# Designing a minibinder for a fish kinase-domain protein

The target is a deoxynucleoside kinase domain-containing protein from Poeciliinae, a group of livebearing fishes. Its binding site combines beta strands with neighbouring helices and loops, against which a 66-residue minibinder lays its own strands and a helix.

Target sequence: MMYQDPQRWSYTFQTYSCVSRMRIQLQPPPARLLNAKETPVQVYERSVYSDRYVFALNMFELGCINATEWATYQDWHSLMVEQFGHRVALEGIIYLRGSPKICMERLKSRGRPEEEGVKLEYLETLHRQHEKWLVEKSTEIHIEKLTKIPVLQLDASLAFNRDPKVQELFIAKVSFRLFNLMAAVPM

Starting binder: MSNIVLALKFYPSSGGGDSEEHYRTIARYILQILIELYDDDDDDDEVISYIYDPIAGTMIRRRRRR

Predicted complex (target, then binder):
């Protein structure tokens, strides 16, 4: 349905996707981890904030979600974040920041030139939304707590999947960020 | 293909148990997650999360229901 008529279904898809992710983010940890000596850490690929400020916002700017749908999305998203409070709060974000050229070269090697052009344009719009939100800090954020979440950038152009020195560099950066986040925050 | 973003949430502990070894262990698992996500492009919008279990000393993969 979505692929055949994106203007008809983009709002439904974005809403369903975000609600599904919110159910995952609201899941409590296993009960046996309560009061563990060491801090349990939950890691999500993306979050309900990515859903709004990257993917849904991008669909609105591309015209796949109209102004009424976008206003509705923002209203229910803000209400749910406000009501769930700390249950959807995050302590940190890690952004594996890729070069647009490298991402584009990987995509071009995969085959179909005409589909590559359309897909590359879309992927570039998503990349720009990530850069605005996480690097430039220019995205209009309506959730004050989100603006205060620290972001650690990691350079995807480094060979972190093959080079042990890069792997140790990434481990050190993440480890130090975790130390700062856990040691500095009162309960 | 899109940029990779990991979101971190901490759960309460009894306190005093976090160490450099604890942070480094989590960091190694996070690196593994980044490598898997960067090299794997066949996922179909499945929501995936992970929780570091300090009692088992391992990262547990949690899948989206459905």
């Amino acid at each position: 349905m979505m692929y055949q008529d994106p203007q008809r279904w983009s709002y439904t898809f974005q809403t369903y996707s975000c609600v599904s992710r919110m159910r995952i983010q609201l899941q409590p940890p296993p009960a046996r981890l309560l009061n563990a000596k060491e801090t349990p850490v939950q890691v999500y690929e993306r979050s309900v904030y990515s859903d709004r400020y990257v993917f849904a916002l991008n669909m609105f700017e591309l015209g796949c979600i109209n102004a009424t749908e976008w206003a509705t999305y923002q209203d229910w998203h803000s209400l749910m974040v406000e009501q769930f409070g700390h249950r959807v709060a995050l302590e940190g974000i890690i952004y594996l920041r890729g070069s647009p050229k490298i991402c584009m070269e990987r995509l071009k090697s995969r085959g179909r030139p005409e589909e590559e052009g359309v897909k590359l344009e879309y992927l570039e719009t998503l990349h720009r939304q990530h850069e605005k939100w996480l690097v430039e800090k220019s995205t209009e954020i309506h959730i004050e707590k989100l603006t205060k979440i620290p972001v650690l950038q990691l350079d995807a152009s480094l060979a972190f999947n093959r080079d042990p020195k890069v792997q140790e560099l990434f481990i050190a950066k993440v480890s130090f960020r975790l130390f700062n986040l856990m040691a500095a925050v009162p309960m | 293909m899109s940029n990779i973003v990991l979101a971190l949430k901490f759960y309460p502990s009894s306190g005093g148990g976090d160490s450099e070894e604890h942070y480094r262990t989590i960091a190694r698992y996070i690196l593994q997650i980044l490598i898997e996500l960067y090299d794997d492009d066949d996922d179909d919008d499945e929501v995936i999360s992970y929780i570091y279990d300090p009692i088992a000393g391992t990262m547990i993969r949690r899948r989206r229901r459905r």

All structures and outcomes here are a model's predictions, unverified by experiment. Each variant is built on the current lead, initially the starting binder, and compared with it. Swaps always refer to binder residues.

## 1. Position 53

Problem: What does reversing a charge in the second strand, D53K, do?

Solution: Predicted binding is about the same. D53 forms a salt bridge with target R32 and touches L33, while lysine holds neither contact. The bridge appears dispensable, and the lead stays.

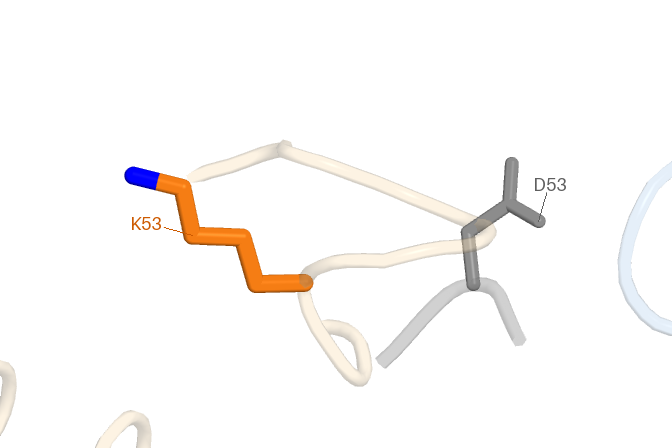
D53K is shown with the old side chain in gray, overlaid on the new pose, and the new one in orange; no target residue, blue in these close-ups, is near enough to draw. These views use one predicted model apiece and draw its polar contacts as dashes; a bond that most other predictions lack is treated as absent in the text.

## 2. Position 49

Problem: S49T adds a methyl group in the second strand. Does it matter?

Solution: No real change in affinity is expected. Threonine still lies against target Y44 but loses serine's hydrogen bond to Q42, which seems to contribute little. Serine stays.

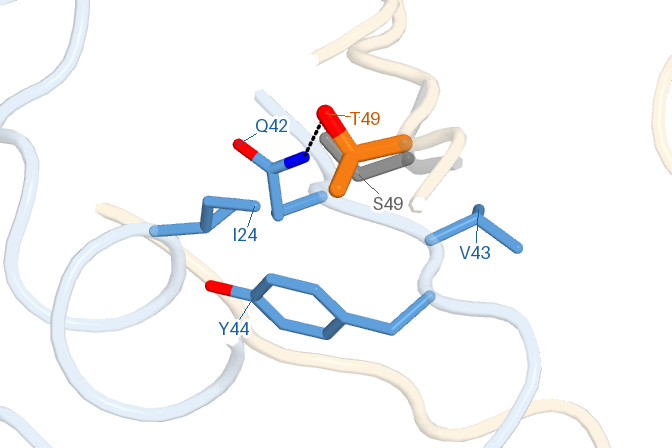
S49T is shown with target I24, Q42, V43 and Y44.

## 3. Positions 19, 38 and 54

Problem: How does the helix swap Y38D fare with the loop swaps S19R and P54Y?

Solution: The variant is expected to bind much like the lead and is set aside. D38 makes a salt bridge with target R106 where tyrosine rested against it. Y54 trades target P40 for L33, A36 and backbone hydrogen bonds to K37 and E38. Residue 19 only grazes target E38 either way. New contacts need not bring a net gain.

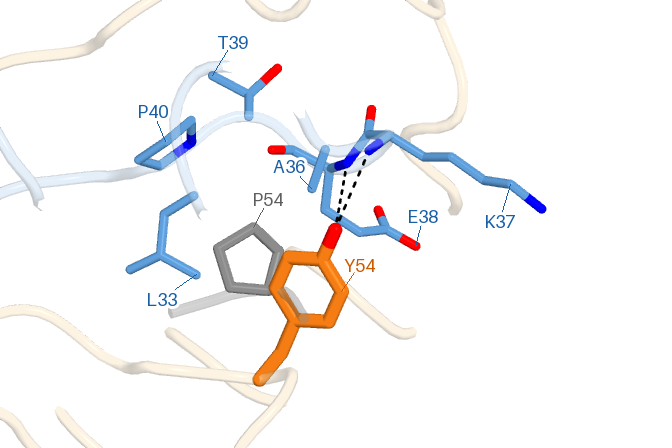
P54Y is shown with target residues L33 and A36 to P40.

## 4. Position 13

Problem: What happens when S13G removes a side chain from the loop after the first strand?

Solution: Modelled binding holds steady. Serine only skims the target loop around A36, and glycine is similarly detached, so there is little to lose. The lead is unchanged.

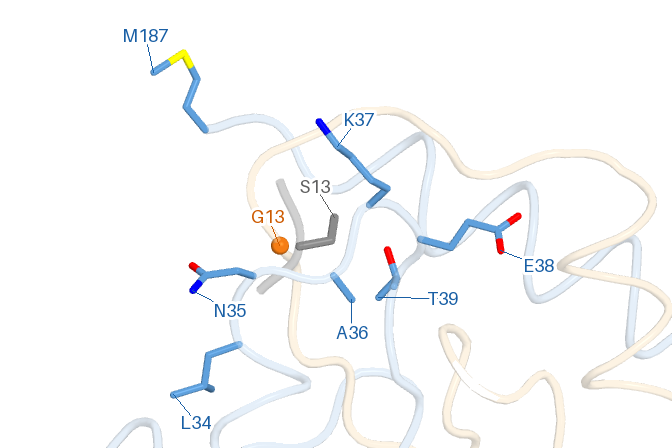
S13G is shown with target L34 to T39 and M187.

## 5. Position 14

Problem: Next door, S14V replaces a polar side chain with a branched, nonpolar one. What follows?

Solution: This variant is expected to be a stronger binder and becomes the current lead. Serine hydrogen-bonds to the backbone of target N35 and A36. Valine keeps the backbone pairing with A36 and sits against N35 and K37. The backbone bond to target K37 also moves from binder G17 to G15, so the gain may reflect a resettling of the loop.

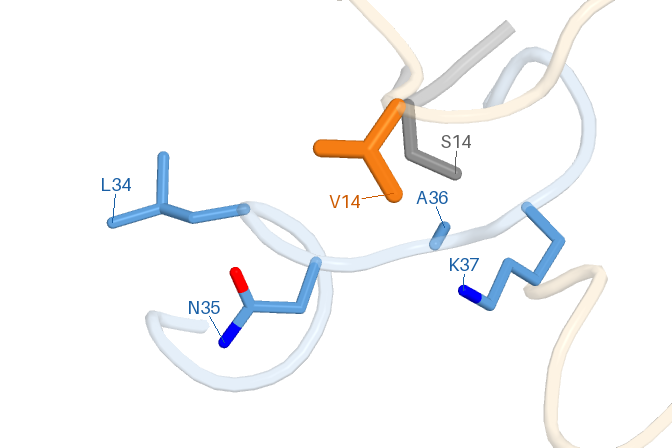
S14V is shown with target L34, N35, A36 and K37.

## 6. Positions 4, 7 and 10

Problem: What comes of I4M, A7I and F10Y, all in the first strand?

Solution: A weaker binder is expected, so the swaps are dropped. M4 retains its contacts with target L96, and I7 additionally reaches S47 and I93. Y10 loses phenylalanine's contacts with target L178 and L181. A hydroxyl may suit that greasy patch poorly, although no swap is tested alone.

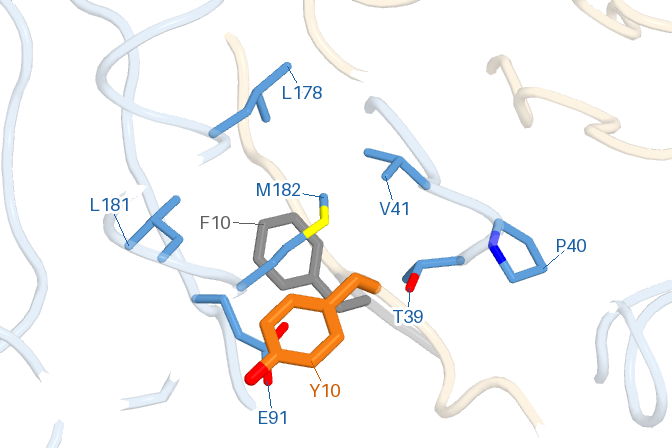
F10Y is shown with target T39, V41, E91, L178, L181 and M182.

## 7. Positions 3, 35 and 52

Problem: How does N3S near the N-terminus combine with I35P in the helix and Y52D in the second strand?

Solution: The result is expected to be a much weaker binder and is discarded. S3 keeps the hydrogen bond to target Y95 but loses the one to H127. D52 gains a salt bridge with target R32 but no longer pairs its backbone with V41. P35 still touches target F160 and N161, yet proline lacks the amide hydrogen a helix relies on. Any of these could contribute.

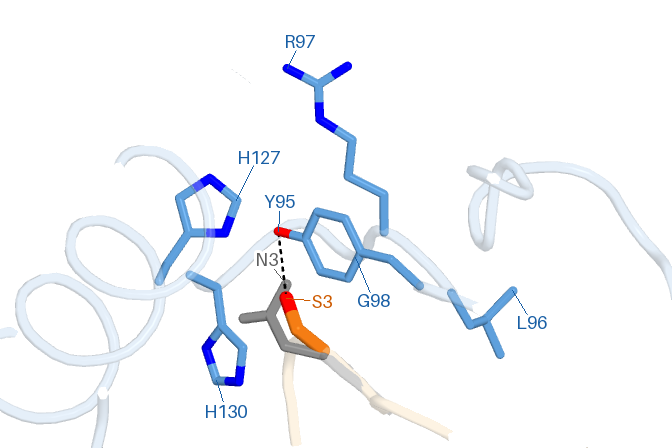
N3S is shown with target Y95 to G98, H127 and H130.

## 8. Positions 11, 23 and 53

Problem: What is the effect of Y11T just past the first strand, Y23D in the helix and D53E in the second strand?

Solution: Expected binding is far weaker, and the lead stays. T11 holds on to target P40 but no longer reaches P29 or Q42. D23 loses target F179 and M182 and puts a charge beside nonpolar L178. E53 preserves the salt bridge to target R32, making the lost aromatic rings the likelier causes.

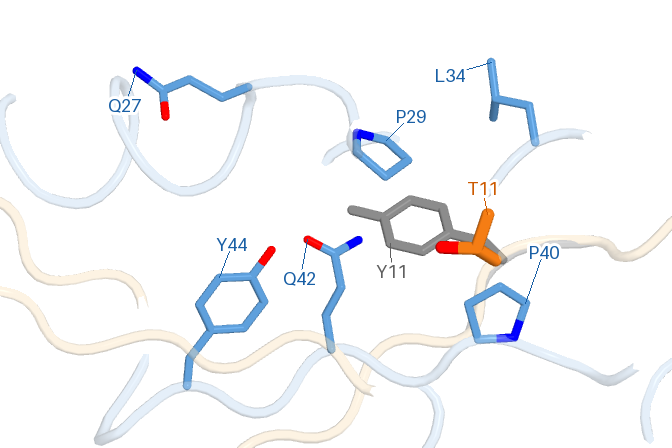
Y11T is shown with target residues including P29, P40 and Q42.

## 9. Position 47

Problem: V47I enlarges a side chain just before the second strand. What changes?

Solution: Predicted affinity scarcely moves. Valine has no lasting contact, whereas isoleucine reaches target S20, R21 and I24. Binder I48 meanwhile lets go of target I24, perhaps offsetting the addition. Valine is retained.

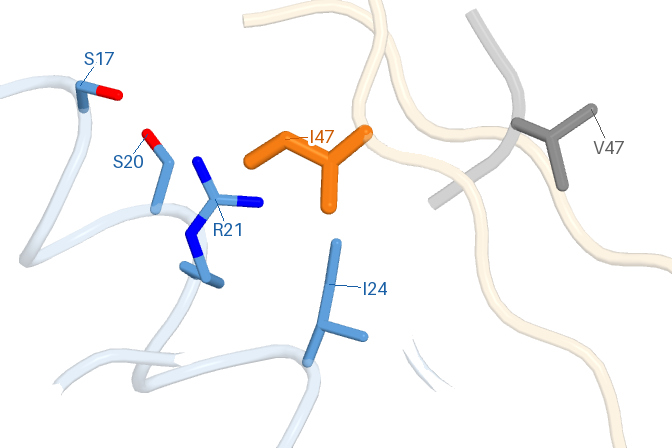
V47I is shown with target S17, S20, R21 and I24, with the old binder overlaid on the new pose.

## 10. Position 13

Problem: What does removing a loop hydroxyl with S13A do?

Solution: The variant is expected to match the lead, which stays. Serine in this lead leans on target E38, and alanine does likewise, so the hydroxyl seems unnecessary.

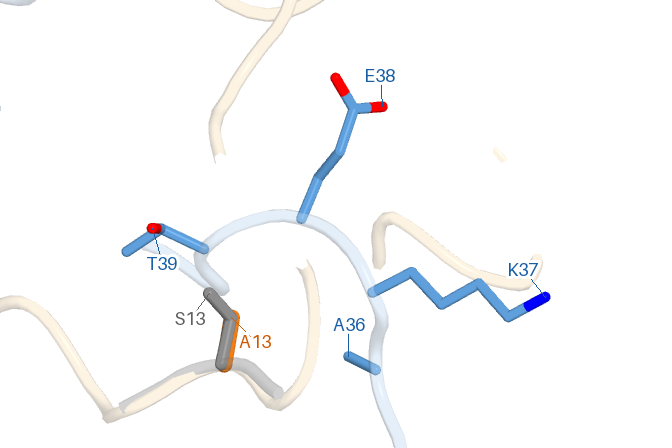
S13A is shown with target A36 to T39.

## 11. Positions 3, 7 and 13

Problem: What if S13A is joined by N3Q near the N-terminus and A7P in the first strand?

Solution: Again, computed binding is essentially level, and nothing is carried forward. Q3 keeps the hydrogen bond to target H127 and exchanges the one to Y95 for one to the G98 backbone. A13 still meets target E38. Proline often disrupts strands, but P7 retains a backbone bond with target Y44 and adds contact with R46 and S47.

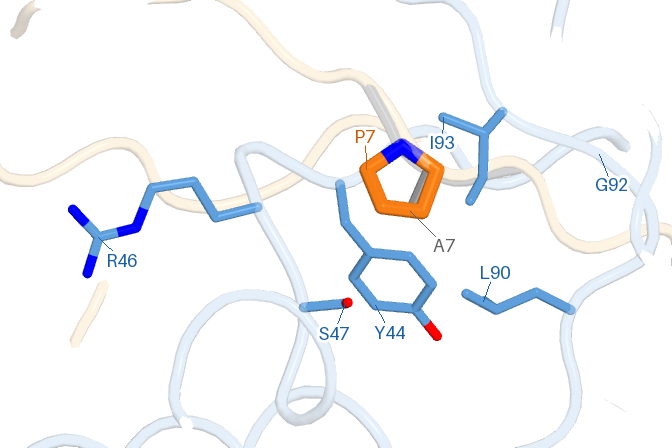
A7P is shown with target residues including Y44, R46, S47 and L90.

## 12. Positions 3, 13 and 23

Problem: How do the loop swaps N3E and S13G fare with Y23I in the helix?

Solution: Together they are expected to make a weaker binder and are not kept. E3 loses the hydrogen bond to target Y95, though Q3 did too without evident cost. G13 leaves target E38, and binder G15 and S19 lose backbone bonds to the same target loop. I23 touches the same residues as tyrosine. A looser loop or poorer fit at 23 is plausible, but the contacts do not settle it.

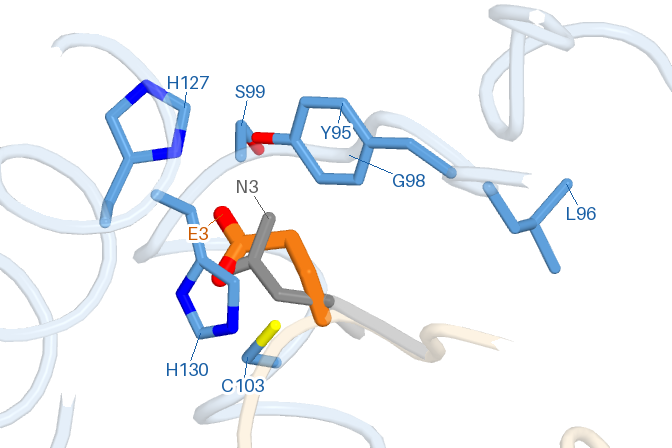
N3E is shown with target residues including Y95, G98, H127 and H130.

## 13. Positions 13, 14 and 30

Problem: What results from enlarging loop residues with S13Q and V14Y while trimming the helix with I30V?

Solution: Binding is expected to be comparable, so the lead remains. Q13 shifts from target E38 to A36 and P40, Y14 loses valine's hold on the target loop, and V30 keeps target V174 but loses I94. Either Q13 compensates, or valine's direct contacts do not fully explain its earlier gain.

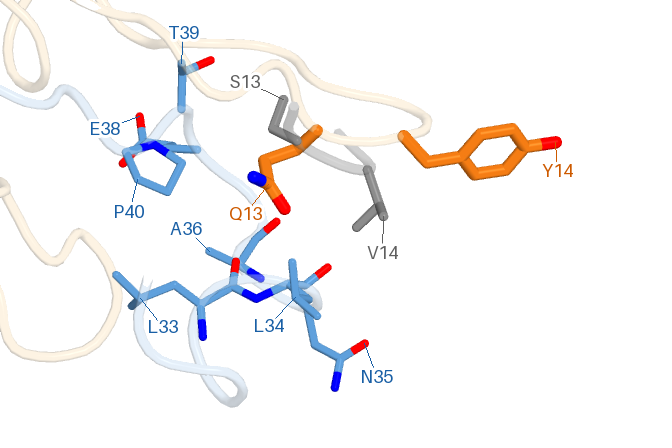
S13Q and V14Y are shown with target L33 to A36 and E38 to P40.

## 14. Position 49

Problem: Does S49T behave differently now that the lead carries V14?

Solution: It again leaves predicted binding about where it was. As before, contact with target Y44 survives and the hydrogen bond to Q42 goes. The swap is not adopted.

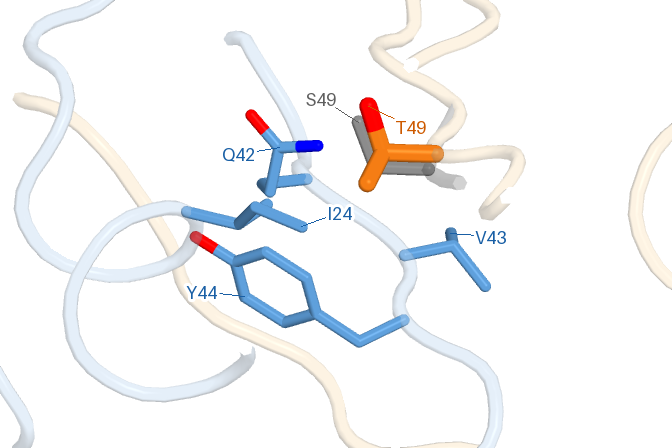
S49T is shown with target I24 and Q42 to Y44.

## 15. Positions 1, 3 and 18

Problem: What do M1S and N3D at the N-terminus do alongside D18N in the loop before the helix?

Solution: The variant is expected to be a stronger binder and takes over as the current lead. S1 gives up contact with target L107, while binder S2 gains a hydrogen bond to the S99 backbone. D3 keeps its bonds to target Y95 and H127 and adds one to the G98 backbone, despite nearing the like-charged E131. N18 preserves the bonds to target T39 while removing a negative charge beside E38. Better anchoring and less repulsion at 18 may both help, but the credit cannot be divided.

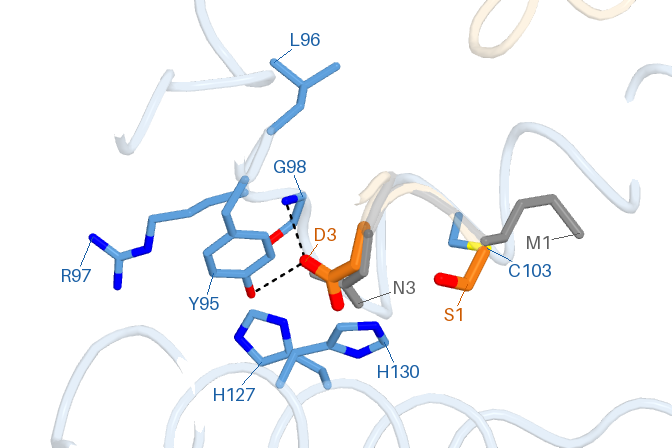
N3D and M1S are shown with target residues including Y95, G98, C103, H127 and H130.

## 16. Position 26

Problem: I26L moves a branch point on a helix side chain. Does the target notice?

Solution: No appreciable difference in binding is predicted. Both residues nestle against target V41 and L178, which apparently accept either shape. Isoleucine stays.

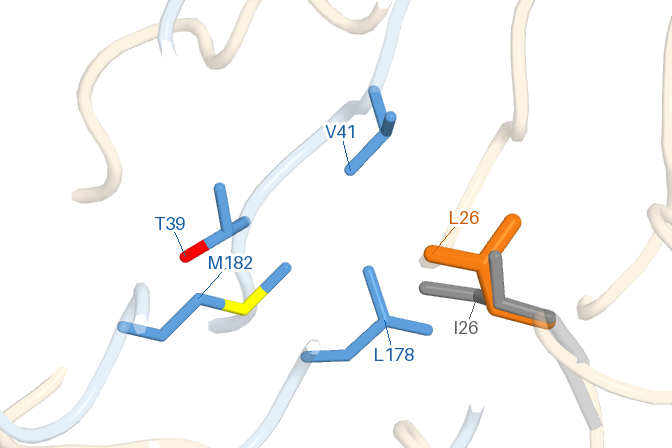
I26L is shown with target T39, V41, L178 and M182.

## 17. Positions 23, 50 and 51

Problem: What happens with Y23D in the helix plus Y50V and I51H in the second strand?

Solution: This is expected to be a far weaker binder, and the lead stands. D23 keeps target L178 but loses S175, F179 and M182. V50 still pairs its backbone with target V43 but loses side-chain contact there and the bond to Q42. H51 trades target P29 for P30 and hydrogen-bonds to Q42. Both variants carrying Y23D fall steeply, which casts suspicion on it without isolating it.

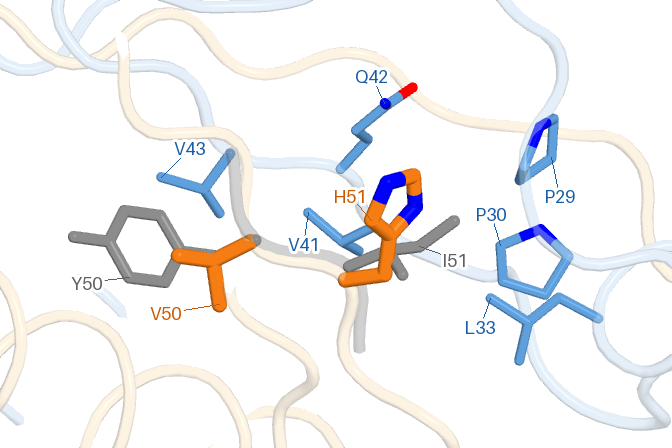
I51H and Y50V are shown with target P29, P30, L33 and V41 to V43.

## The final design

The best design is variant 15, which carries M1S, N3D, S14V and D18N. It is expected to be a stronger binder than the start, and its interface is predicted with confidence.

Final binder: SSDIVLALKFYPSVGGGNSEEHYRTIARYILQILIELYDDDDDDDEVISYIYDPIAGTMIRRRRRR

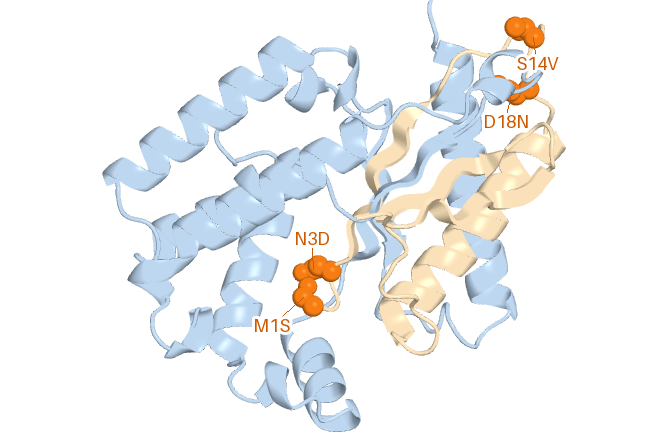
The whole complex shows the target in pale blue and the binder in pale orange, with changed side chains as orange spheres.

## What this target wants

The predictions favor an interface built on backbone pairing: binder residues 4 to 9 run between the target stretches Q42 to R46 and E91 to L96, while binder Y50 and Y52 pair with target V43 and V41. Nonpolar side chains fill in around this frame. Binder F10 and Y23 cover the target patch around L178 and M182, Y11 lies on target P29 and P40, and isoleucine or leucine at 26 meets target V41 and L178.

At the edges, the favored combination is serine at 1, aspartate at 3 bonding to target Y95 and H127, valine at 14, and neutral asparagine at 18 near target E38. Only valine's benefit is shown in isolation. Positions 47, 49 and 53 tolerate the single swaps tried, and 13 accepts alanine.

The predictions argue most against aspartate at 23. With less certainty, since these swaps come in groups, they also discourage a hydroxyl on the ring at 10, proline at 35, and small replacements for the tyrosines at 11, 50 and 52.